Nanobody swaps at a helical site on a Pseudomonadota endonuclease

A helical tyrosine, next in sequence to an arginine, was the most distinctive residue of the site on the target, an endonuclease from Pseudomonadota. The binder was a 119-residue nanobody. All structures and binding outcomes here were computed rather than measured.

Target sequence: MTAHLTLATALCVLGAALPATAQEIERTYPSPTAFIASTVTVPEGSEIIFLSGQLPDVADTTAAPGTVAAYGDTETQSESTFAKISALLATRDLTMGDVVSMTVYLVAPPGSDRMDFAAMMRAYNRYFGTAEQPNRPSRSTVQVAGLAAPGFLVEIEVTAARAAD

Starting binder: QVQLQESGGGLVQAGGSLRLSCAASGITGRVIYSAWYRQTPGKQRERIAIILSDGTTQYVDSVKGRFTISRDDAKNTMYLQMNSLIPEDTAVYYCNLHISGLEGVRDFWGRGTQVTVSS

Backbone model:
Amino acid sequence: MTAHLTLATALCVLGAALPATAQEIERTYPSPTAFIASTVTVPEGSEIIFLSGQLPDVADTTAAPGTVAAYGDTETQSESTFAKISALLATRDLTMGDVVSMTVYLVAPPGSDRMDFAAMMRAYNRYFGTAEQPNRPSRSTVQVAGLAAPGFLVEIEVTAARAAD
Amino acid sequence: QVQLQESGGGLVQAGGSLRLSCAASGITGRVIYSAWYRQTPGKQRERIAIILSDGTTQYVDSVKGRFTISRDDAKNTMYLQMNSLIPEDTAVYYCNLHISGLEGVRDFWGRGTQVTVSS
């Protein structure tokens, strides 16, 4: 009995990496006017930047600390928080269009048992899905019982990415 | 509407200094940050200095230590102090405001001021 073992000569291509083609961060939307992406794909070799959750700045320094009056309503707090995210991204030469993932934590304002989702969305829509910046992240929005201090109604956590050139 | 006007450009010898000013009017909304950009022929416009609303500043390496961005909120004016100028600093310099308003986030630009550094 002769067993024929055909040894296929594997041509060992010395590991010349093909030049990396520029790859874009790819986004899919359920519709052209959707407020968020269904998926965001970050290609291999991208720089990934995690931002700590951001909280609003004081809007009215004459109001008592730790109150909604000090930080403003949900829209005011959301605008302040998105502005802080935009500014942080700018120090890394990134824009809101580079945000790939977002989690929005909302607290119901005084006198309500429901988060003010529409108020947050009015601020969000200034930063995402505009003619100037059409990209939208993947996103979750959830109501929470409270944030780090009284008076906070909004905290927003984002991850951004920069595709390899 | 928001209007930006740069001034203070011109011709200067290497090693010299210039101070650029950017006067802003018609601001409606929240200024997220202010910045200076420059553009040389055939290249993309480059942001060289940024100042955030909290006063935090950042610079590209090629100007760090030589250029200083600052802001006078009472006058709605931003400045770029340029020291130890070199011929490679020759460019058109633009001021920029990044503003969130009711209609969304917009970038506003001045018309630019030429800086020419002779060797």

Numbering ran sequentially along each chain, not by an antibody scheme. Each variant was built from and compared with the parent sequence, the best design up to that point.

The first variant, p.Leu52Phe/p.Arg106Asn, replaced a CDR2 leucine resting on target Ala87 and Thr91 and a CDR3 arginine salt-bridged to target Glu132. Its predicted hold was far looser than the parent's. No reliable pose emerged; crowding by the ring or loss of the charge pair could have been responsible.

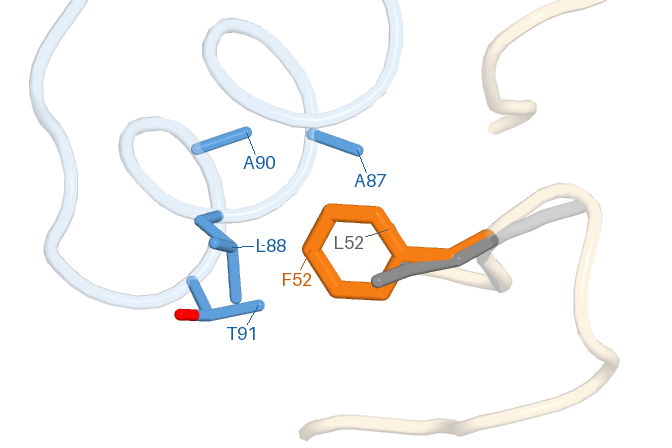
The p.Leu52Phe swap on the parent's pose near target Ala87 and Thr91, with the old side chain gray, the new one orange and target residues blue. Each close-up shows one of several predicted models, with close polar atoms joined by dashes; the description keeps to bonds found in a majority of the models.

In p.Ile32Met/p.Ser100Arg, the original CDR1 isoleucine lay against target Ala83, Ser86, Ala87 and Tyr127, and the CDR3 serine hydrogen-bonded to Glu79 and Tyr127. Predicted binding was about a tie, and the parent stayed. The pose shifted, with Met32 meeting target Ala83 and Lys84 and Arg100 hydrogen-bonding to Ser80. Losing the salt bridge from binder Arg30 to Glu79 may have offset these gains.

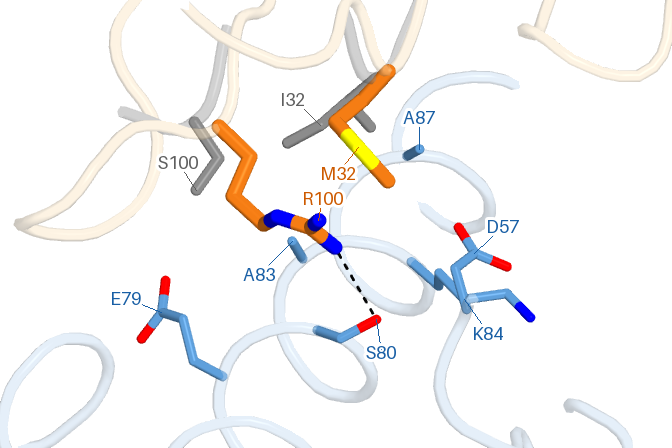
The p.Ile32Met/p.Ser100Arg swaps near target Glu79, Ser80, Ala83 and Lys84, with the parent laid onto the new pose.

Next, p.Ile32Thr/p.Val105Arg changed the same isoleucine and a CDR3 valine that touched target Tyr127 and shared a backbone hydrogen bond with Arg126. The modelled hold loosened greatly, leaving no dependable pose. Threonine offered less nonpolar surface, and the added positive charge may have been repelled by Arg126.

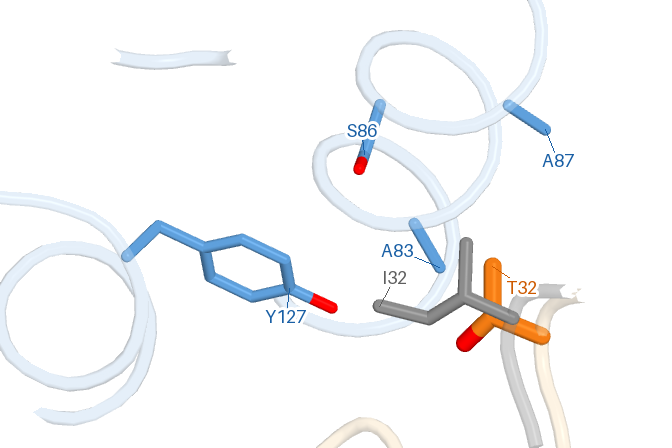
The p.Ile32Thr swap on the parent's pose near target Ala83, Ser86, Ala87 and Tyr127.

The p.Ile50Leu/p.Ser100Val variant altered a CDR2 contact with target Ala90 and the serine bonded to Glu79 and Tyr127. It boosted predicted binding and became the parent sequence. Leu50 reached target Thr91, while Val100 lay against Tyr127 without the serine's hydrogen bonds. Nonpolar packing may have suited the ring better, although neither swap was tested alone.

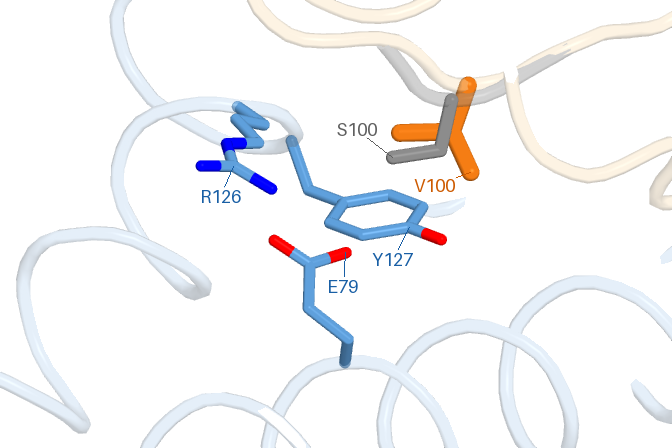
The p.Ser100Val swap near target Glu79, Arg126 and Tyr127.

In p.Tyr33Trp/p.Leu50Arg, the outgoing CDR1 tyrosine touched target Ala90 and the leucine touched Thr91. The computed hold was much looser, and the binder could not be placed reliably. Both replacements were larger and perhaps crowded the helix.

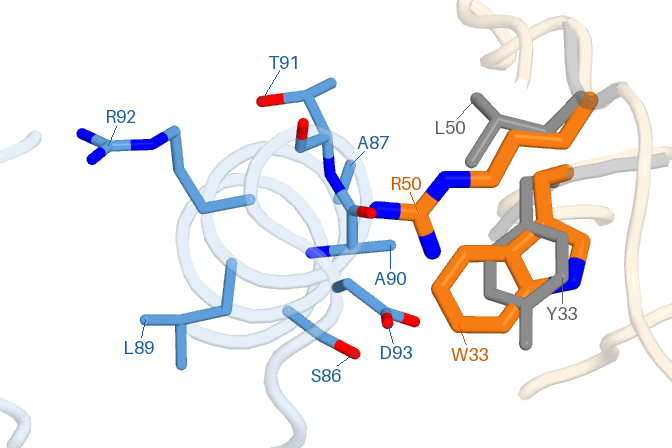
The p.Tyr33Trp/p.Leu50Arg swaps on the parent's pose near target Ala90 and Thr91.

The p.Leu102Asn/p.Val105Ala pair replaced a CDR3 leucine that grazed target Arg126 and the valine beside Arg126 and Tyr127. The predicted advantage went to the variant, which was carried forward. Both new residues touched the target only lightly, while binder Arg30 and Ile32 gained contact with Ala83. Shedding hydrophobic bulk may have let the loop settle differently.

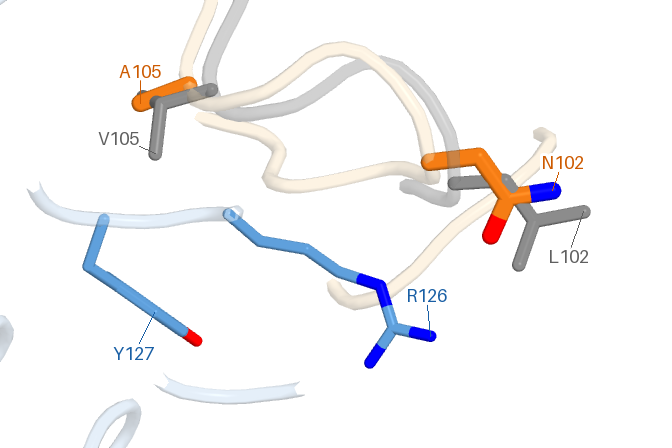
The p.Leu102Asn/p.Val105Ala swaps near target Arg126 and Tyr127.

With p.Tyr33Trp/p.Val100Ile, the tyrosine on target Ala90 and the valine on Arg126 and Tyr127 were both enlarged. The predicted hold weakened sharply. Ile100 kept the valine's partners and Trp33 added Ser86, but binder Ile32 lost Ser86 and Arg30 lost Ala83. Tryptophan, now present in two poor variants, may have displaced its neighbours.

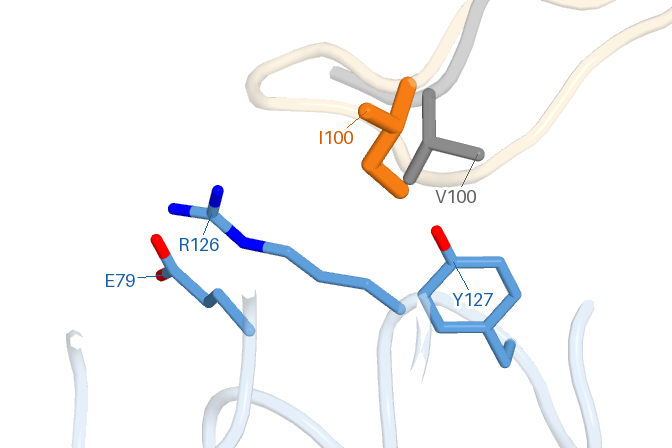
The p.Val100Ile swap near target Glu79, Arg126 and Tyr127.

The p.Gly101Leu/p.Gly104Lys variant replaced two CDR3 glycines that only brushed target Arg126. It greatly reduced modelled binding and gave no trustworthy pose. The loop may have accommodated these long side chains poorly, particularly a lysine near the target's arginine.

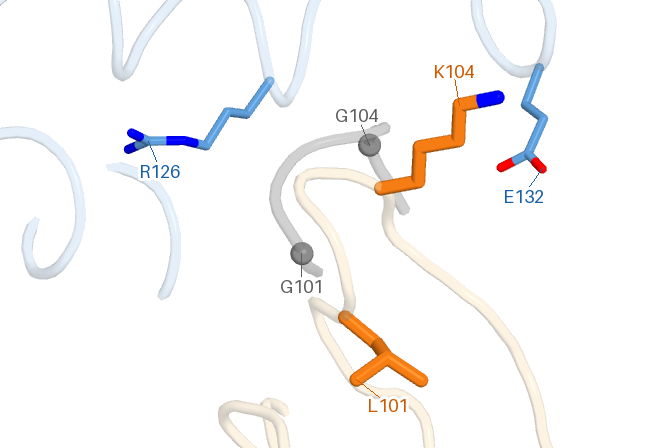
The p.Gly101Leu/p.Gly104Lys swaps near target Arg126 and Glu132.

The single swap p.Gly101Asn changed the first of those glycines at the edge of Arg126. Its predicted hold was firmer, and it became the parent sequence. Asn101 itself made little contact, but binder Asn102 gained a hydrogen bond to Arg126, and Ile32 and Ala105 settled against Tyr127, although Arg30 lost its salt bridge. The benefit was probably indirect, through loop shape.

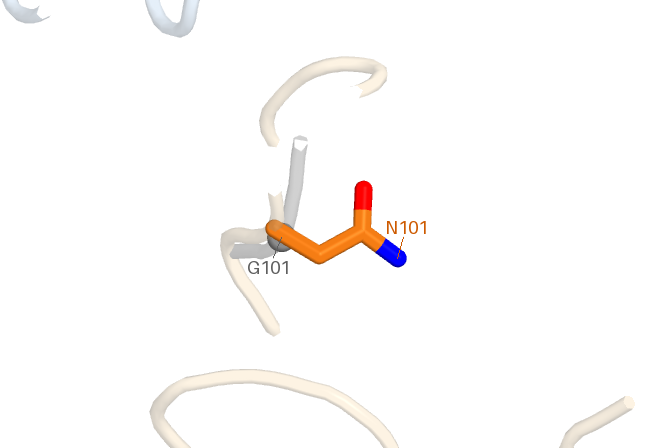
The p.Gly101Asn swap, with no target residue close enough to be drawn.

In p.Ile32Val/p.Gly104Trp, the isoleucine had spanned target Ala83, Ser86, Ala87 and Tyr127, and the glycine had skimmed Arg126. The parent had the advantage in predicted binding. Val32 retained only Ala83, Trp104 added little, and binder Arg47, in the framework, lost its salt bridge to Asp93. Valine seemed too short to bridge the helices.

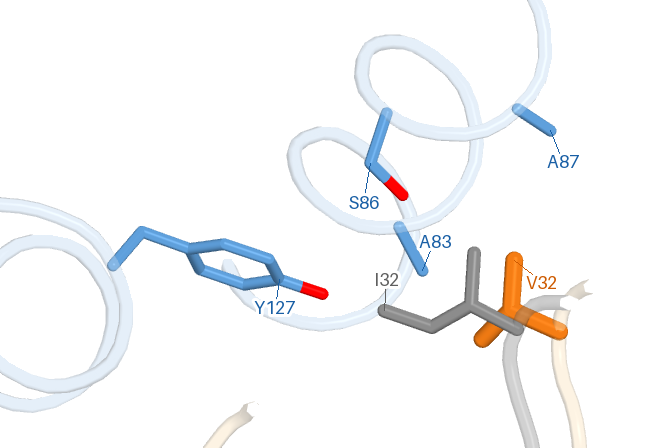
The p.Ile32Val swap near target Ala83, Ser86, Ala87 and Tyr127.

The p.Leu52Ser/p.Gly104Tyr variant exchanged the leucine on target Ala87 and Thr91 and the glycine near Arg126. The computed hold loosened markedly, with no credible pose. Serine probably left the helix face uncovered, though the tyrosine may have contributed.

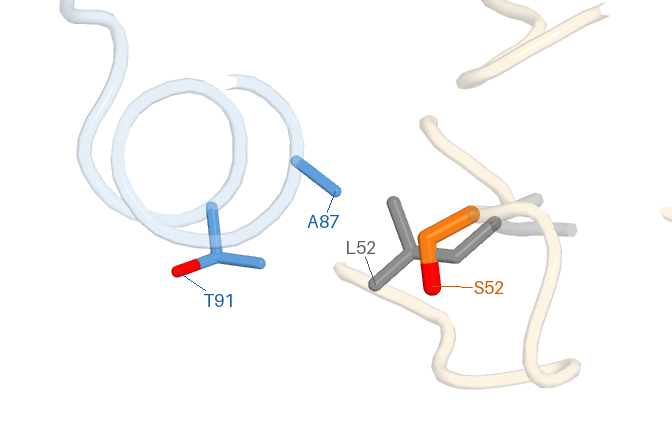
The p.Leu52Ser swap near target Ala87 and Thr91.

The reversion p.Asn102Leu removed the asparagine hydrogen-bonded to target Arg126. It reduced predicted binding by a wide margin. Leu102 merely grazed the arginine, and its side chain could not accept a hydrogen bond. This isolated comparison supported a polar residue here.

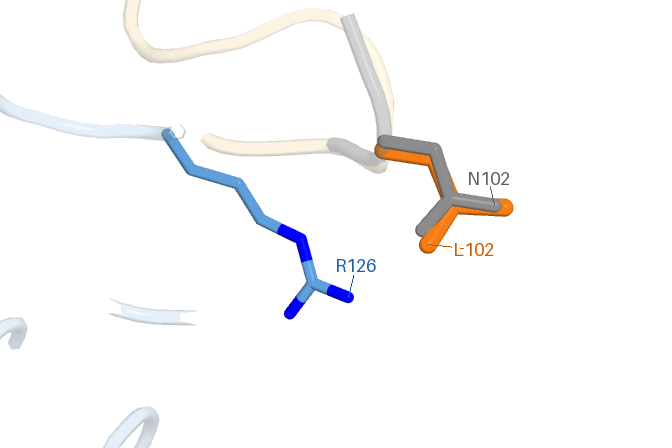
The p.Asn102Leu swap near target Arg126.

In p.Gln58His/p.Gly104Asn, the CDR2 glutamine had touched target Thr91 and hydrogen-bonded to its backbone, while the glycine lay near Arg126. The modelled hold was firmer, and the variant became the parent sequence. His58 kept the packing without the bond, and Asn104 brushed Arg126, Thr130 and Glu132. Binder Arg30 regained its salt bridge to Glu79, and Asn102 switched to a backbone hydrogen bond with Arg126. These rearrangements may have helped, but neither swap could be credited alone.

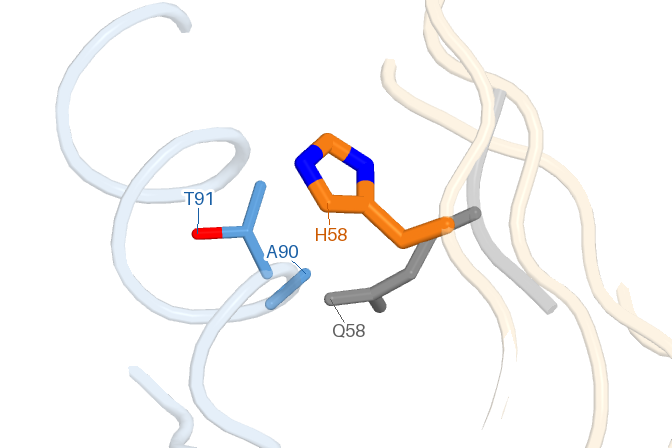
The p.Gln58His swap near target Ala90 and Thr91.

The p.Asn104Tyr/p.Ala105Phe variant replaced that asparagine and an alanine that touched target Tyr127 and paired backbones with Arg126. Prediction strongly favored the parent, and the variant had no reliable pose. Two adjacent rings may have blocked the close approach that backbone pairing requires.

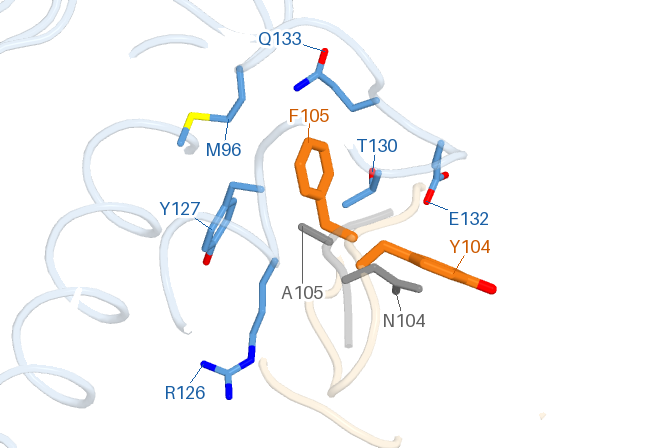
The p.Asn104Tyr/p.Ala105Phe swaps near target Arg126, Tyr127, Thr130 and Glu132.

Next, p.Tyr33Lys/p.Arg106Gln altered the tyrosine on target Ala90 and the arginine against Glu132. The expected hold loosened greatly, and the pose was uncertain. Lysine may have covered the alanine poorly, and glutamine lacked a charge to complement the glutamate.

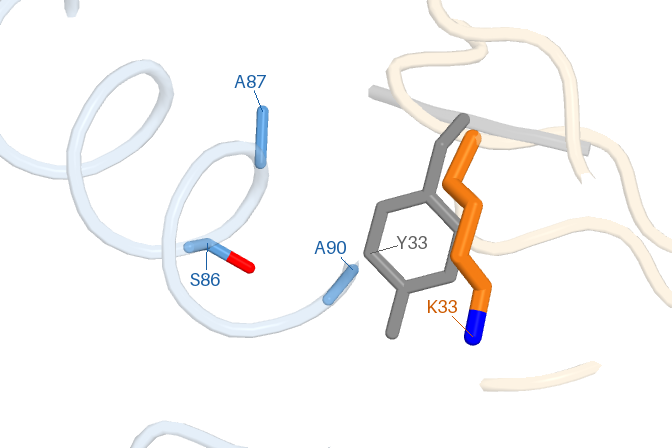
The p.Tyr33Lys swap on the parent's pose near target Ser86, Ala87 and Ala90.

The single swap p.Val100Lys replaced the valine now nestled among target Glu79, Arg126 and Tyr127. It cut predicted binding sharply and left no dependable pose. A long, charged side chain probably fitted poorly here; arginine had been tolerated earlier, but alongside another swap and in a shifted pose.

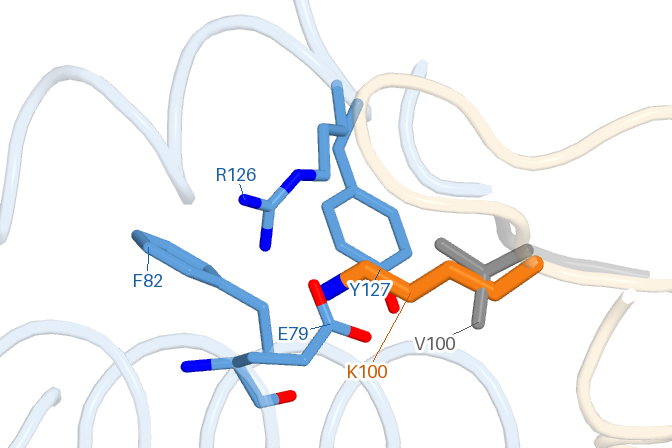
The p.Val100Lys swap on the parent's pose near target Glu79, Arg126 and Tyr127.

Tested alone, p.Asn104Tyr replaced the asparagine skirting target Arg126, Thr130 and Glu132. Its predicted hold was looser. Tyr104 only brushed Arg126 and, despite gains elsewhere, binder Ile32 lost Ala87 and Tyr127 while Val100 lost Arg126. The ring apparently disturbed the central packing. The drop was smaller than with p.Ala105Phe included, suggesting that phenylalanine had added to the harm.

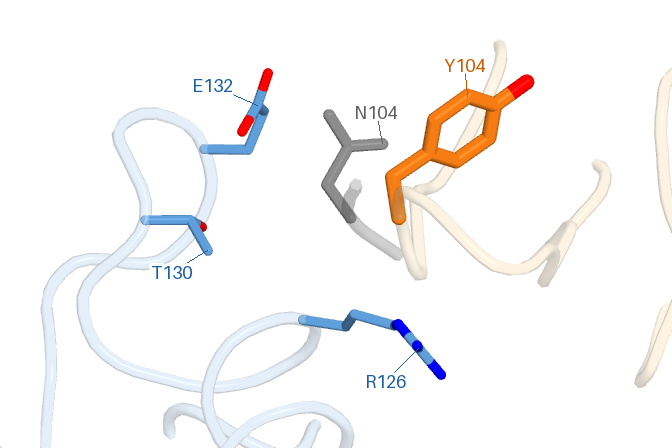
The p.Asn104Tyr swap near target Arg126, Thr130 and Glu132.

The p.Val100Asp/p.Glu103Gln variant changed the valine among target Glu79, Arg126 and Tyr127 and a CDR3 glutamate lightly touching Asn125 and Arg126. The parent held a large predicted advantage, and no credible pose was found. Aspartate may have been repelled by Glu79, while glutamine gave up a possible attraction to Arg126.

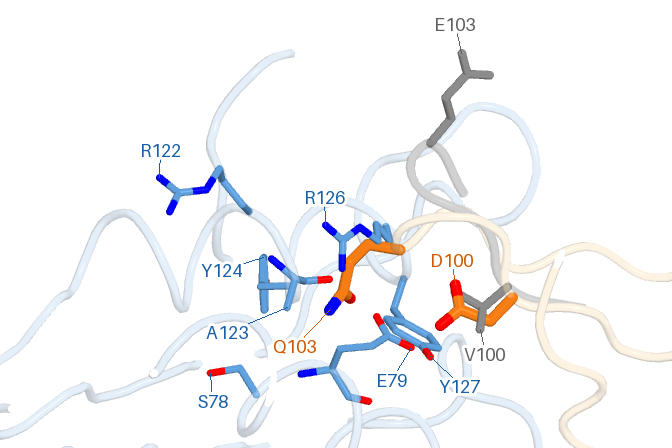
The p.Val100Asp/p.Glu103Gln swaps on the parent's pose near target Glu79, Arg126 and Tyr127.

The best design overall carried p.Ile50Leu/p.Gln58His/p.Ser100Val/p.Gly101Asn/p.Leu102Asn/p.Gly104Asn/p.Val105Ala. It was predicted to bind far better than the starting nanobody, with a confidently modelled interface.

Final binder: QVQLQESGGGLVQAGGSLRLSCAASGITGRVIYSAWYRQTPGKQRERIALILSDGTTHYVDSVKGRFTISRDDAKNTMYLQMNSLIPEDTAVYYCNLHIVNNENARDFWGRGTQVTVSS

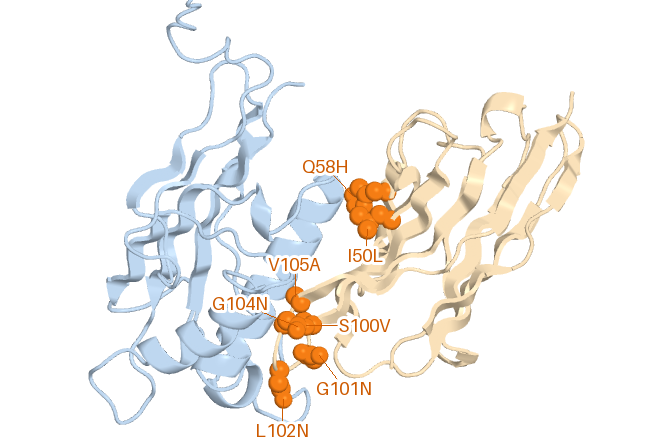
The final complex, with the target pale blue, the binder pale orange and the changed side chains as orange spheres.

Overall, the predictions favored close, largely nonpolar packing on the target's helices: binder Ile32 across Ala83, Ala87 and Tyr127, Tyr33 on Ala90, and Leu50, Leu52 and His58 around Thr91. Binder Arg30, Arg47 and Arg106 flanked this patch, facing the acidic target residues Glu79, Asp93 and Glu132. Around target Arg126 and Tyr127, the preferred CDR3 had a compact valine at 100, asparagines at 101, 102 and 104, and a small alanine at 105, whose backbone paired with Arg126. Single swaps argued against lysine at 100, leucine at 102 and tyrosine at 104. Paired swaps suggested, less certainly, avoiding shorter residues at 32, bulky ones at 105, replacement of Tyr33 or Leu52, and loss of the charge at 106.